Changing a minibinder against phosphoribosylglycinamide formyltransferase 1

The surface this binder covered ran across helices, loops and an exposed strand of phosphoribosylglycinamide formyltransferase 1, a purine biosynthesis enzyme, here from a candidate bacterial phylum. All structures and outcomes below came from prediction, and none was measured in an assay.

Target sequence: MRVVVLFSGGASALKYLLGHDANLHVKYQFVGAFTDAKQVSGIELARQAGISVEVLDYREFVRERRAKFSDPLVRREYFAKAAERIAKWQPDILMHSGFMLIITEPVLSAYKNRILNVHPADLTITDESGRRKYTGMDAVSKAIQAGEKYTRSTIHLVAEEVDGGPIVVLSEPLAVETGVDPKAHQEKMKWVCDGPAYQKALELMADGRVWLDTKTGQVEIR

Starting binder: MSEEEEEDFRERLFSFLSEPFSKFFSKNFEEFADKDGGKVNLYQAAKDNRKKADELIAEIERILE

Predicted starting complex, target first:
């Protein structure tokens, strides 16, 4: 299975898999790494692991065009260039490891139902309206403040709605210690929740156990 | 052409065709899903996309010779 990793920083899930996943080079391989940031530690991590790296700095890209960070036309042009860089590796799966940009066309369509992300919250927990309770930024802090006794990380398919795509894997729980610093708890979740959840998700994918019901939009593990 | 030059040329073709392949992969996924009542093995669908893209690139290479 051909995997491309996308990151904006230290790529902690990539670091975990390189050090802990016995399925690496057996069931899957990292055929490339893509980043939107030119001076992040994930670049050296990927290169030291022998992974080919493509850097397309998003801040420079928007600055050269005298545009705002969120300009939708510039984002579309950026992701057209990203698609060119990624396509040469012929990936089966894209995997986010701290990738902070919202994906747009043509990447979103090219790799529809083949883009994985890890979110540091249990996306099976819903509010009274049936909506996912712990989406977006600061999800760990929100869960702790809401009195959750455990936190989990969720591997999901990326869709147009942020944190809205179908769930593939829910991690083992990490207990919330009384009075814990949310940042320290989230840092621990990277190693206890995120990494192991990605290891399981990539195993399930490579083993042909991840099925999508296109009528319901739900993932079935078989 | 050397093996390195062939691989470099093929990579440039995949890069050049990235937007057309985006549309092709979406259409191919829908056709793959229709064959099994809308239930899709995601890795098998990805492999089928890659196989069909490789076949198109190989056809383009033959036409250019």
């Amino acid at each position: 299975m051909r995997v491309v990793v996308l990151f904006s920083g230290g790529a902690s899930a990539l670091k975990y898999l390189l050090g802990h996943d016995a399925n690496l080079h057996v069931k899957y391989q990292f055929v490339g790494a893509f980043t939107d940031a030119k001076q992040v530690s994930g670049i050296e991590l990927a290169r030291q692991a022998g992974i080919s790296v493509e850097v397309l700095d998003y801040r420079e890209f928007v600055r050269e065009r005298r545009a705002k960070f969120s300009d939708p036309l510039v984002r579309r042009e950026y992701f057209a260039k990203a698609a060119e860089r990624i396509a040469k590796w012929q990936p089966d799966i894209l995997m986010h490891s701290g990738f902070m940009l919202i994906i747009t066309e043509p990447v979103l369509s090219a790799y529809k139902n083949r883009i994985l992300n890890v979110h540091p919250a249990d996306l099976t927990i819903t509010d009274e309206s049936g909506r996912r309770k712990y989406t977006g930024m600061d999800a760990v802090s929100k869960a702790i403040q809401a009195g959750e006794k455990y936190t989990r990380s969720t591997i999901h398919l990326v869709a147009e709605e942020v944190d809205g795509g179908p769930i593939v894997v829910l991690s083992e729980p990490l207990a919330v210690e009384t009075g814990v610093d949310p940042k320290a708890h989230q840092e621990k979740m990277k190693w206890v929740c995120d990494g192991p959840a990605y290891q399981k998700a990539l195993e399930l994918m490579a083993d042909g156990r991840v099925w999508l019901d296109t009528k319901t939009g739900q993932v079935e593990i078989r | 052409m050397s093996e390195e030059e062939e691989e470099d040329f093929r990579e440039r073709l995949f890069s050049f065709l990235s937007e057309p392949f985006s549309k092709f992969f979406s259409k191919n996924f829908e056709e793959f899903a229709d064959k099994d009542g809308g239930k899709v093995n995601l890795y098998q669908a990805a492999k089928d996309n890659r196989k069909k893209a490789d076949e198109l690139i190989a056809e383009i290479e033959r036409i250019l010779e």

The 65-residue binder had two helices joined by a loop and a short strand. Each variant was compared with the template, meaning the best design up to that point.

The first variant combined Ser15Ile and Gly38Ser. Ser15 had hydrogen-bonded to the backbone of target Glu84, and Gly38, in the loop, to target Thr214. Per the model, the pair probably lowered affinity sharply. Ile15 lost its hydrogen bond, having no hydroxyl to offer. Ser38 kept the loop's bonds and reached target Lys215, but the first helix lost some packing.

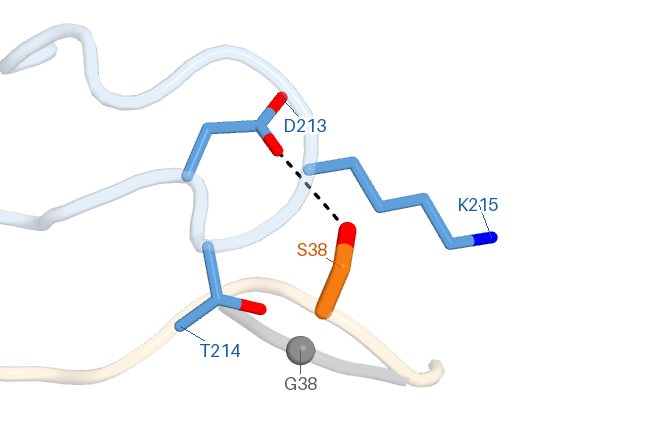
Gly38Ser near target Asp213, Thr214 and Lys215, with the old side chain gray, the new one orange and the target's residues blue. In every panel, a dashed line is a polar contact in that particular model; a bond that most other predictions lack is treated as absent in the text.

Next came Glu11Ser, Phe25Val and Tyr43Arg. Glu11 had rested on target Lys88 and Phe25 on target Ala110, while Tyr43, in the second helix, lay against the target's Met1, Asp92, Met205 and Ala206. Modelling placed this variant below the template. Ser11 hardly reached the target, and Val25 still met Ala110. Arg43 formed a salt bridge with Asp92 but gave up tyrosine's hydrogen bond to the Met1 backbone, possibly a poor trade on a partly nonpolar patch.

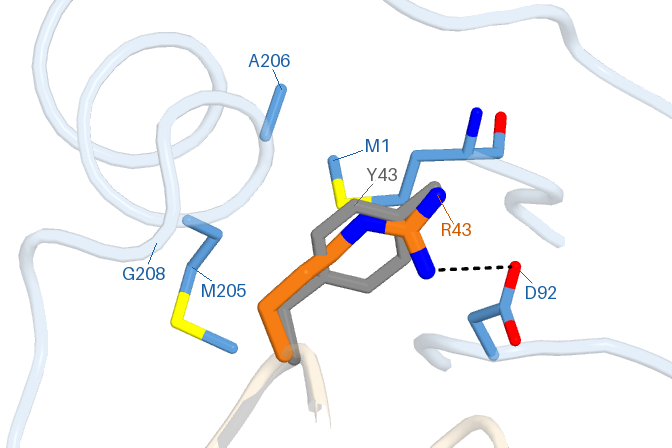
Tyr43Arg among target Met1, Asp92, Met205, Ala206 and Gly208.

Ser22Ala, Phe25Tyr and Asn41Pro followed. Ser22 had touched target Pro106 and Ala110, Phe25 the same alanine, and Asn41, in the strand, target Gly208 and Trp211. The set was predicted to be favorable for binding, and it became the template. Ala22 stayed on Ala110, while Tyr25 added packing on target Arg114 and a hydrogen bond to the backbone of target Lys112. Pro41 lost a hydrogen bond to Gly208 but kept its place on Trp211. The new hydroxyl or a stiffer strand may have helped, though no change was tested alone.

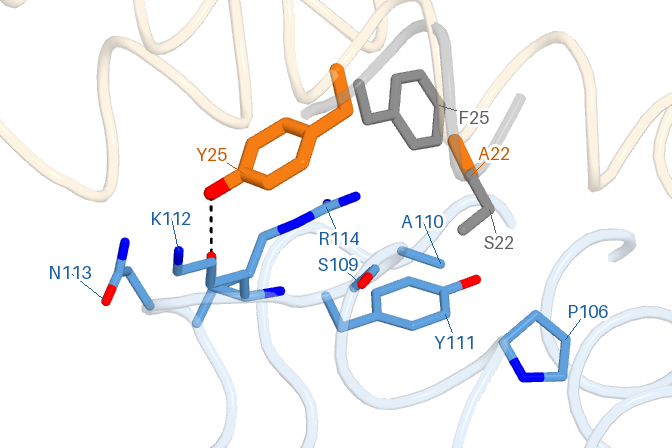
Phe25Tyr and Ser22Ala beside target Pro106, Ala110, Lys112 and Arg114.

Tyr25Leu, Pro41Gln and Leu42Met altered two of those new residues, on target Ala110 and Trp211, along with a leucine nestled among the target's Leu157, Met205, Val210 and Leu212. The model suggested a steep fall in affinity. It could not place the binder reliably, so contacts offered no explanation.

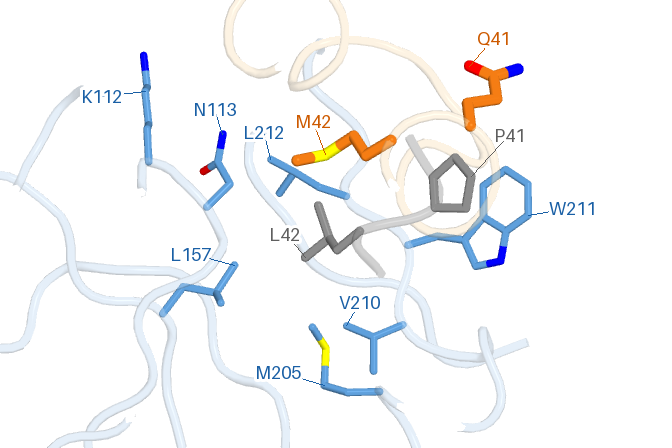
Leu42Met and Pro41Gln laid onto the template's pose, near target Leu157, Met205, Trp211 and Leu212.

Ser15Arg, Ala22Phe and Gly38Tyr enlarged the small residues facing target Glu84, Ala110 and Thr214, respectively. The prediction put this variant far below the template. Arg15 made a salt bridge with Glu84, Phe22 stayed on Ala110, and Tyr38 reached target Asp213 and Lys215. However, the binder's Tyr25 lost its hydrogen bond, so the added bulk may have disturbed the fit nearby.

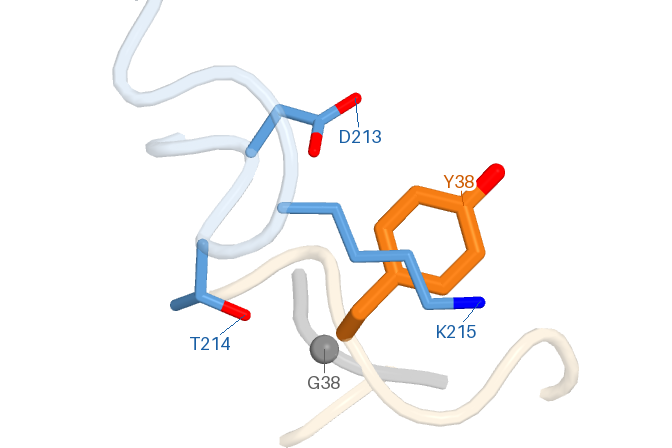
Gly38Tyr beside target Asp213, Thr214 and Lys215.

Phe14Tyr, Ala22Asn and Ala46Asn added polar groups where the binder touched target Gln90, Ala110 and Asp92. Together they were computed to be unfavorable for binding. Tyr14 reached target Lys88, Asn22 remained on Ala110, and Asn46 hydrogen-bonded to target Asp92 and Arg114. Meanwhile the binder's Leu42 lost its packing on target Met205 and Val210, which perhaps outweighed the new bonds.

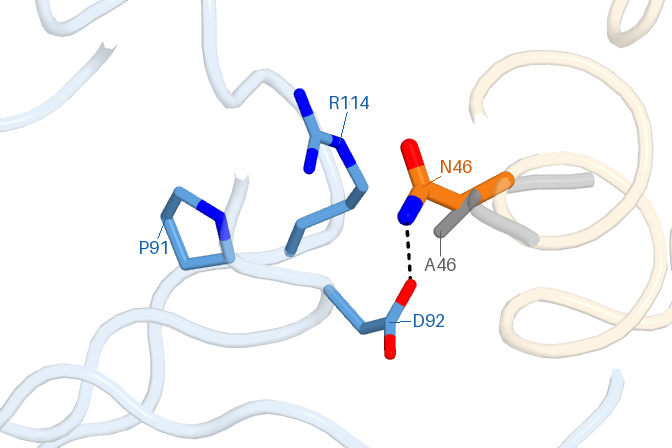
Ala46Asn near target Pro91, Asp92 and Arg114.

Gly38Ser returned with Val40Leu, at residues whose backbones had paired with target Thr214 and Leu212. Per the model, affinity probably dropped a long way. Both pairings survived, but the first helix lost its hydrogen bond to target Glu84 and its packing on target Lys88 and Gln90. Every replacement of Gly38 had been part of a large predicted loss, hinting that the loop needed a backbone shape that glycine adopts most easily.

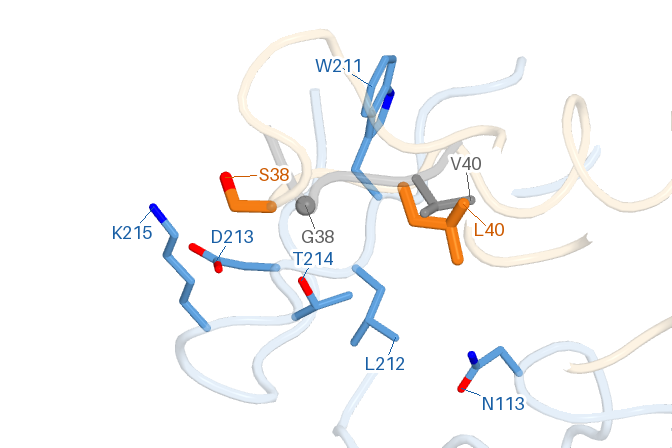
Gly38Ser and Val40Leu along the target stretch from Trp211 to Lys215.

Glu19Leu and Asp36Asn removed two acidic groups from the first helix. Glu19 had no lasting contact in the template, and Asp36 only grazed target Trp211. Modelling placed the variant above the template, and both changes were kept. Leu19 settled on target Pro106, a natural partner for a nonpolar side chain. Asn36 made no stable contact, while the binder's Lys39 gained a salt bridge with target Asp213. Either gain could have contributed.

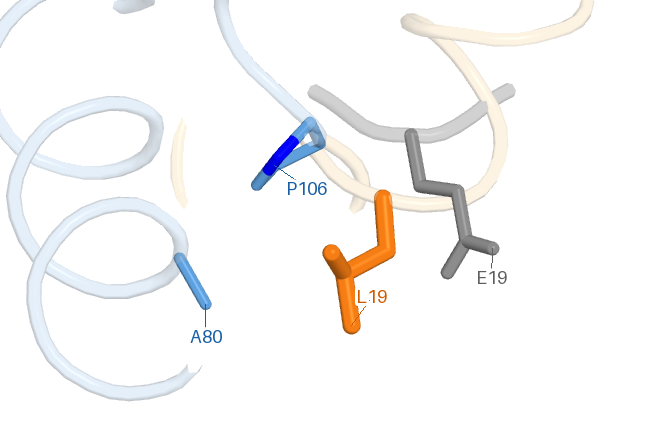
Glu19Leu near target Ala80 and Pro106.

Phe14His and Glu61Asp came next. Phe14 had lain on target Ala87 and Gln90, whereas Glu61 was clear of the interface. The pair was predicted to be unfavorable for binding. Neither new residue held a contact, suggesting that the smaller, more polar histidine could not replace the phenyl ring's packing.

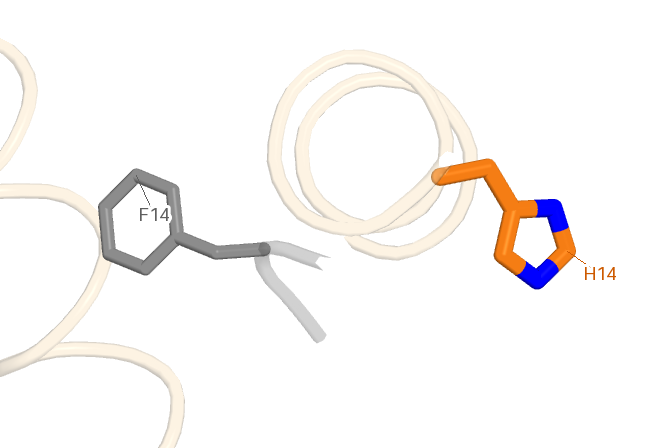
Phe14His with the old binder laid onto the new pose and no target residue close enough to draw.

Ser18Lys, Asn28Phe and Lys39Ile replaced a serine on target Glu84, an asparagine without a regular partner, and the lysine paired with target Asp213. The model pointed to much weaker affinity. No dependable pose emerged. Losing the salt bridge was one possible cause, and crowding at position 18 another.

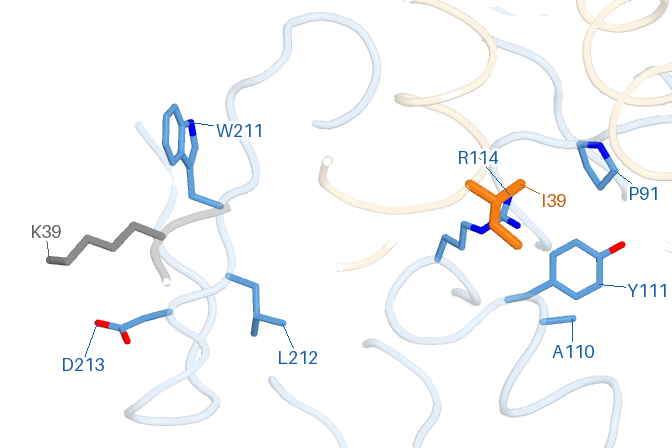
Lys39Ile laid onto the template's pose, with target Trp211, Leu212 and Asp213 among the residues drawn.

Phe29Ser and Leu42Val shrank the side chains resting on target Asn113 and on the patch of target Leu157, Met205 and Leu212. The computed result fell far below the template. Ser29 lost contact, and Val42 touched Met205 and Val210 but no longer reached either target leucine. Valine was probably too short to fill the site.

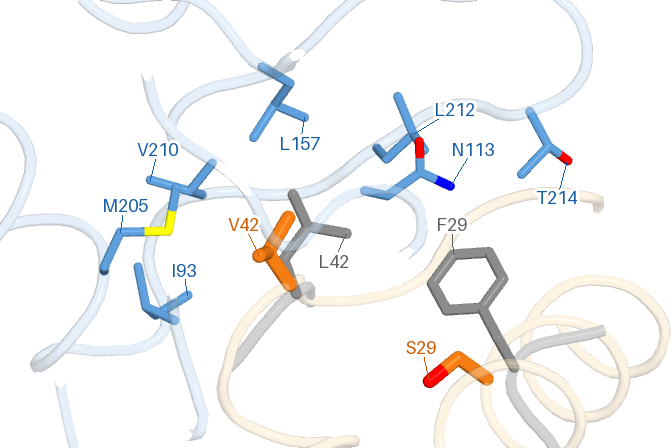
Leu42Val and Phe29Ser near target Asn113, Leu157, Met205, Val210 and Leu212.

Glu11Gly and Leu42Met changed the residue on target Lys88 and, again, the leucine in that nonpolar patch. They were modelled as unfavorable for binding. Gly11 only brushed Lys88, and glycine tends to loosen a helix. Met42 kept Met205 and Leu212 and added target Asn113 and Val210, but missed Leu157, which leucine's branched shape may have suited better.

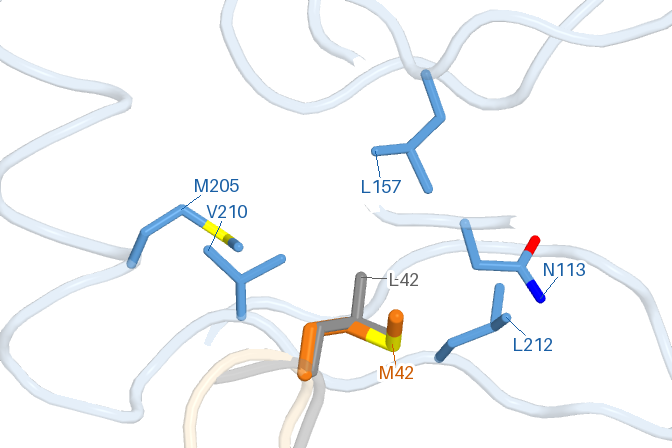
Leu42Met among target Asn113, Leu157, Met205, Val210 and Leu212.

Lys39Leu and Tyr43Arg replaced the partner of target Asp213 and the ring beside target Met1 and Met205. Per the model, they probably cut affinity severely, and the binder's position became uncertain. Arg43 had appeared earlier in a milder loss with a defined pose, which cast suspicion on the missing lysine.

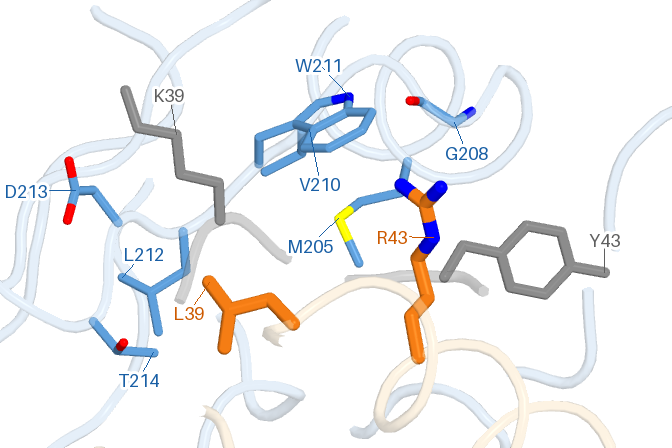
Tyr43Arg and Lys39Leu laid onto the template's pose, near target Met205, Trp211 and Asp213.

Ser26Ala and Ala53Glu, at residues that had only skimmed target Ser109 and Gln90, were combined with Lys39Ile, opposite target Asp213. Modelling placed this variant far beneath the template. The binder shifted, and none of the new side chains held a contact. With the other two positions so peripheral, the lost salt bridge seemed the likeliest cause.

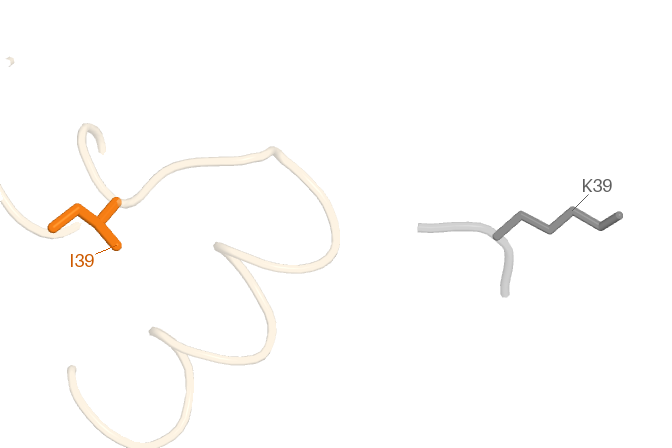
Lys39Ile with the old binder laid onto the new pose and no target residue near enough to show.

Ala46Pro and Lys47His sat in the second helix, where Ala46 had leaned on target Asp92 and Lys47 had scarcely reached it. The pair was predicted to be strongly unfavorable for binding. The pose moved and neither new residue engaged the target. Proline lacks the backbone NH that a helix relies on, and may have distorted this one.

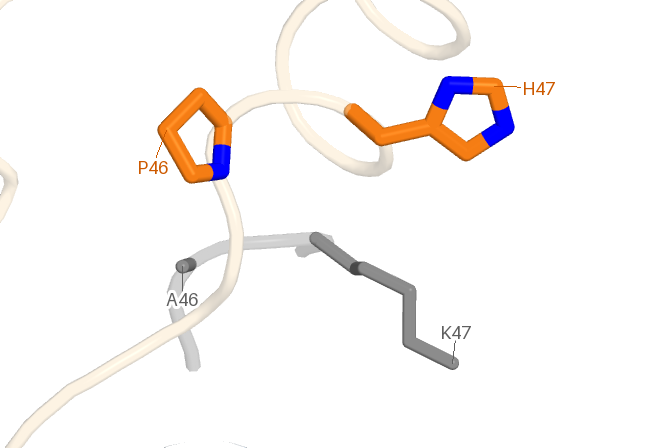
Ala46Pro and Lys47His with the old binder laid onto the new pose and no target residue within drawing range.

Tyr25Ser and Lys39Ala trimmed the side chains on target Ala110 and Asp213. The model indicated a large loss of affinity and found no trustworthy placement. Either truncation might have been responsible, though every variant lacking Lys39 had fared this poorly.

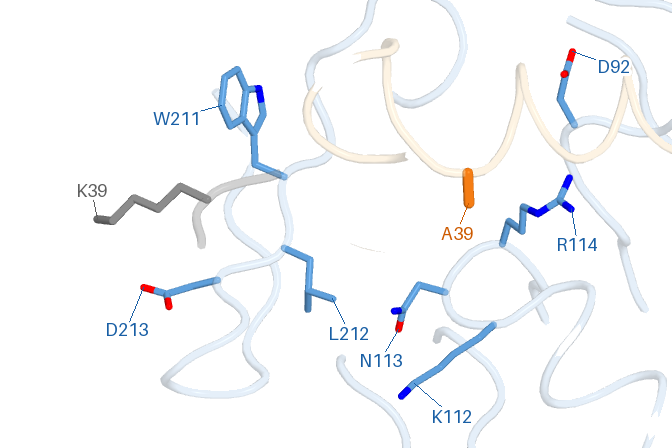
Lys39Ala laid onto the template's pose, with target Trp211, Leu212 and Asp213 among the residues shown.

The best design overall carried Ser22Ala, Phe25Tyr, Asn41Pro, Glu19Leu and Asp36Asn. It was predicted to bind better than the starting design, with a confidently modelled interface.

Final binder: MSEEEEEDFRERLFSFLSLPFAKFYSKNFEEFADKNGGKVPLYQAAKDNRKKADELIAEIERILE

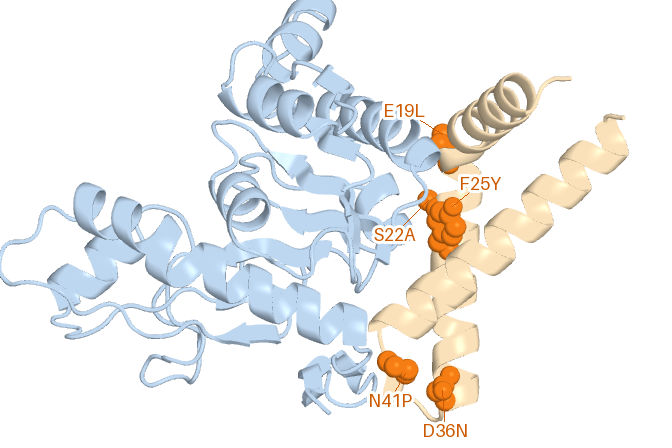
The whole final complex, with the target pale blue, the binder pale orange and the side chains that differ from the start as orange spheres.

Because changes always came in groups, the lessons for single positions remained inferences. The predictions favored a binder whose backbone at positions 38, 40 and 42 paired with the target's Thr214, Leu212 and Val210. That segment did best with glycine at 38, a positive lysine at 39 facing target Asp213, proline at 41 on target Trp211, and leucine at 42 reaching target Leu157, Met205 and Leu212. Just beyond it, the model preferred tyrosine at 43 against target Met1 and Met205, and a small alanine at 46 by target Asp92.

Along the first helix, the predictions favored aromatic rings at 14, 25 and 29, leucine at 19 on target Pro106, small residues at 15 and 22, and glutamate at 11 beside target Lys88. They argued against any side chain at 38, an uncharged residue at 39, a shorter one at 42, proline inside the second helix, and new polar contacts gained at the cost of existing packing.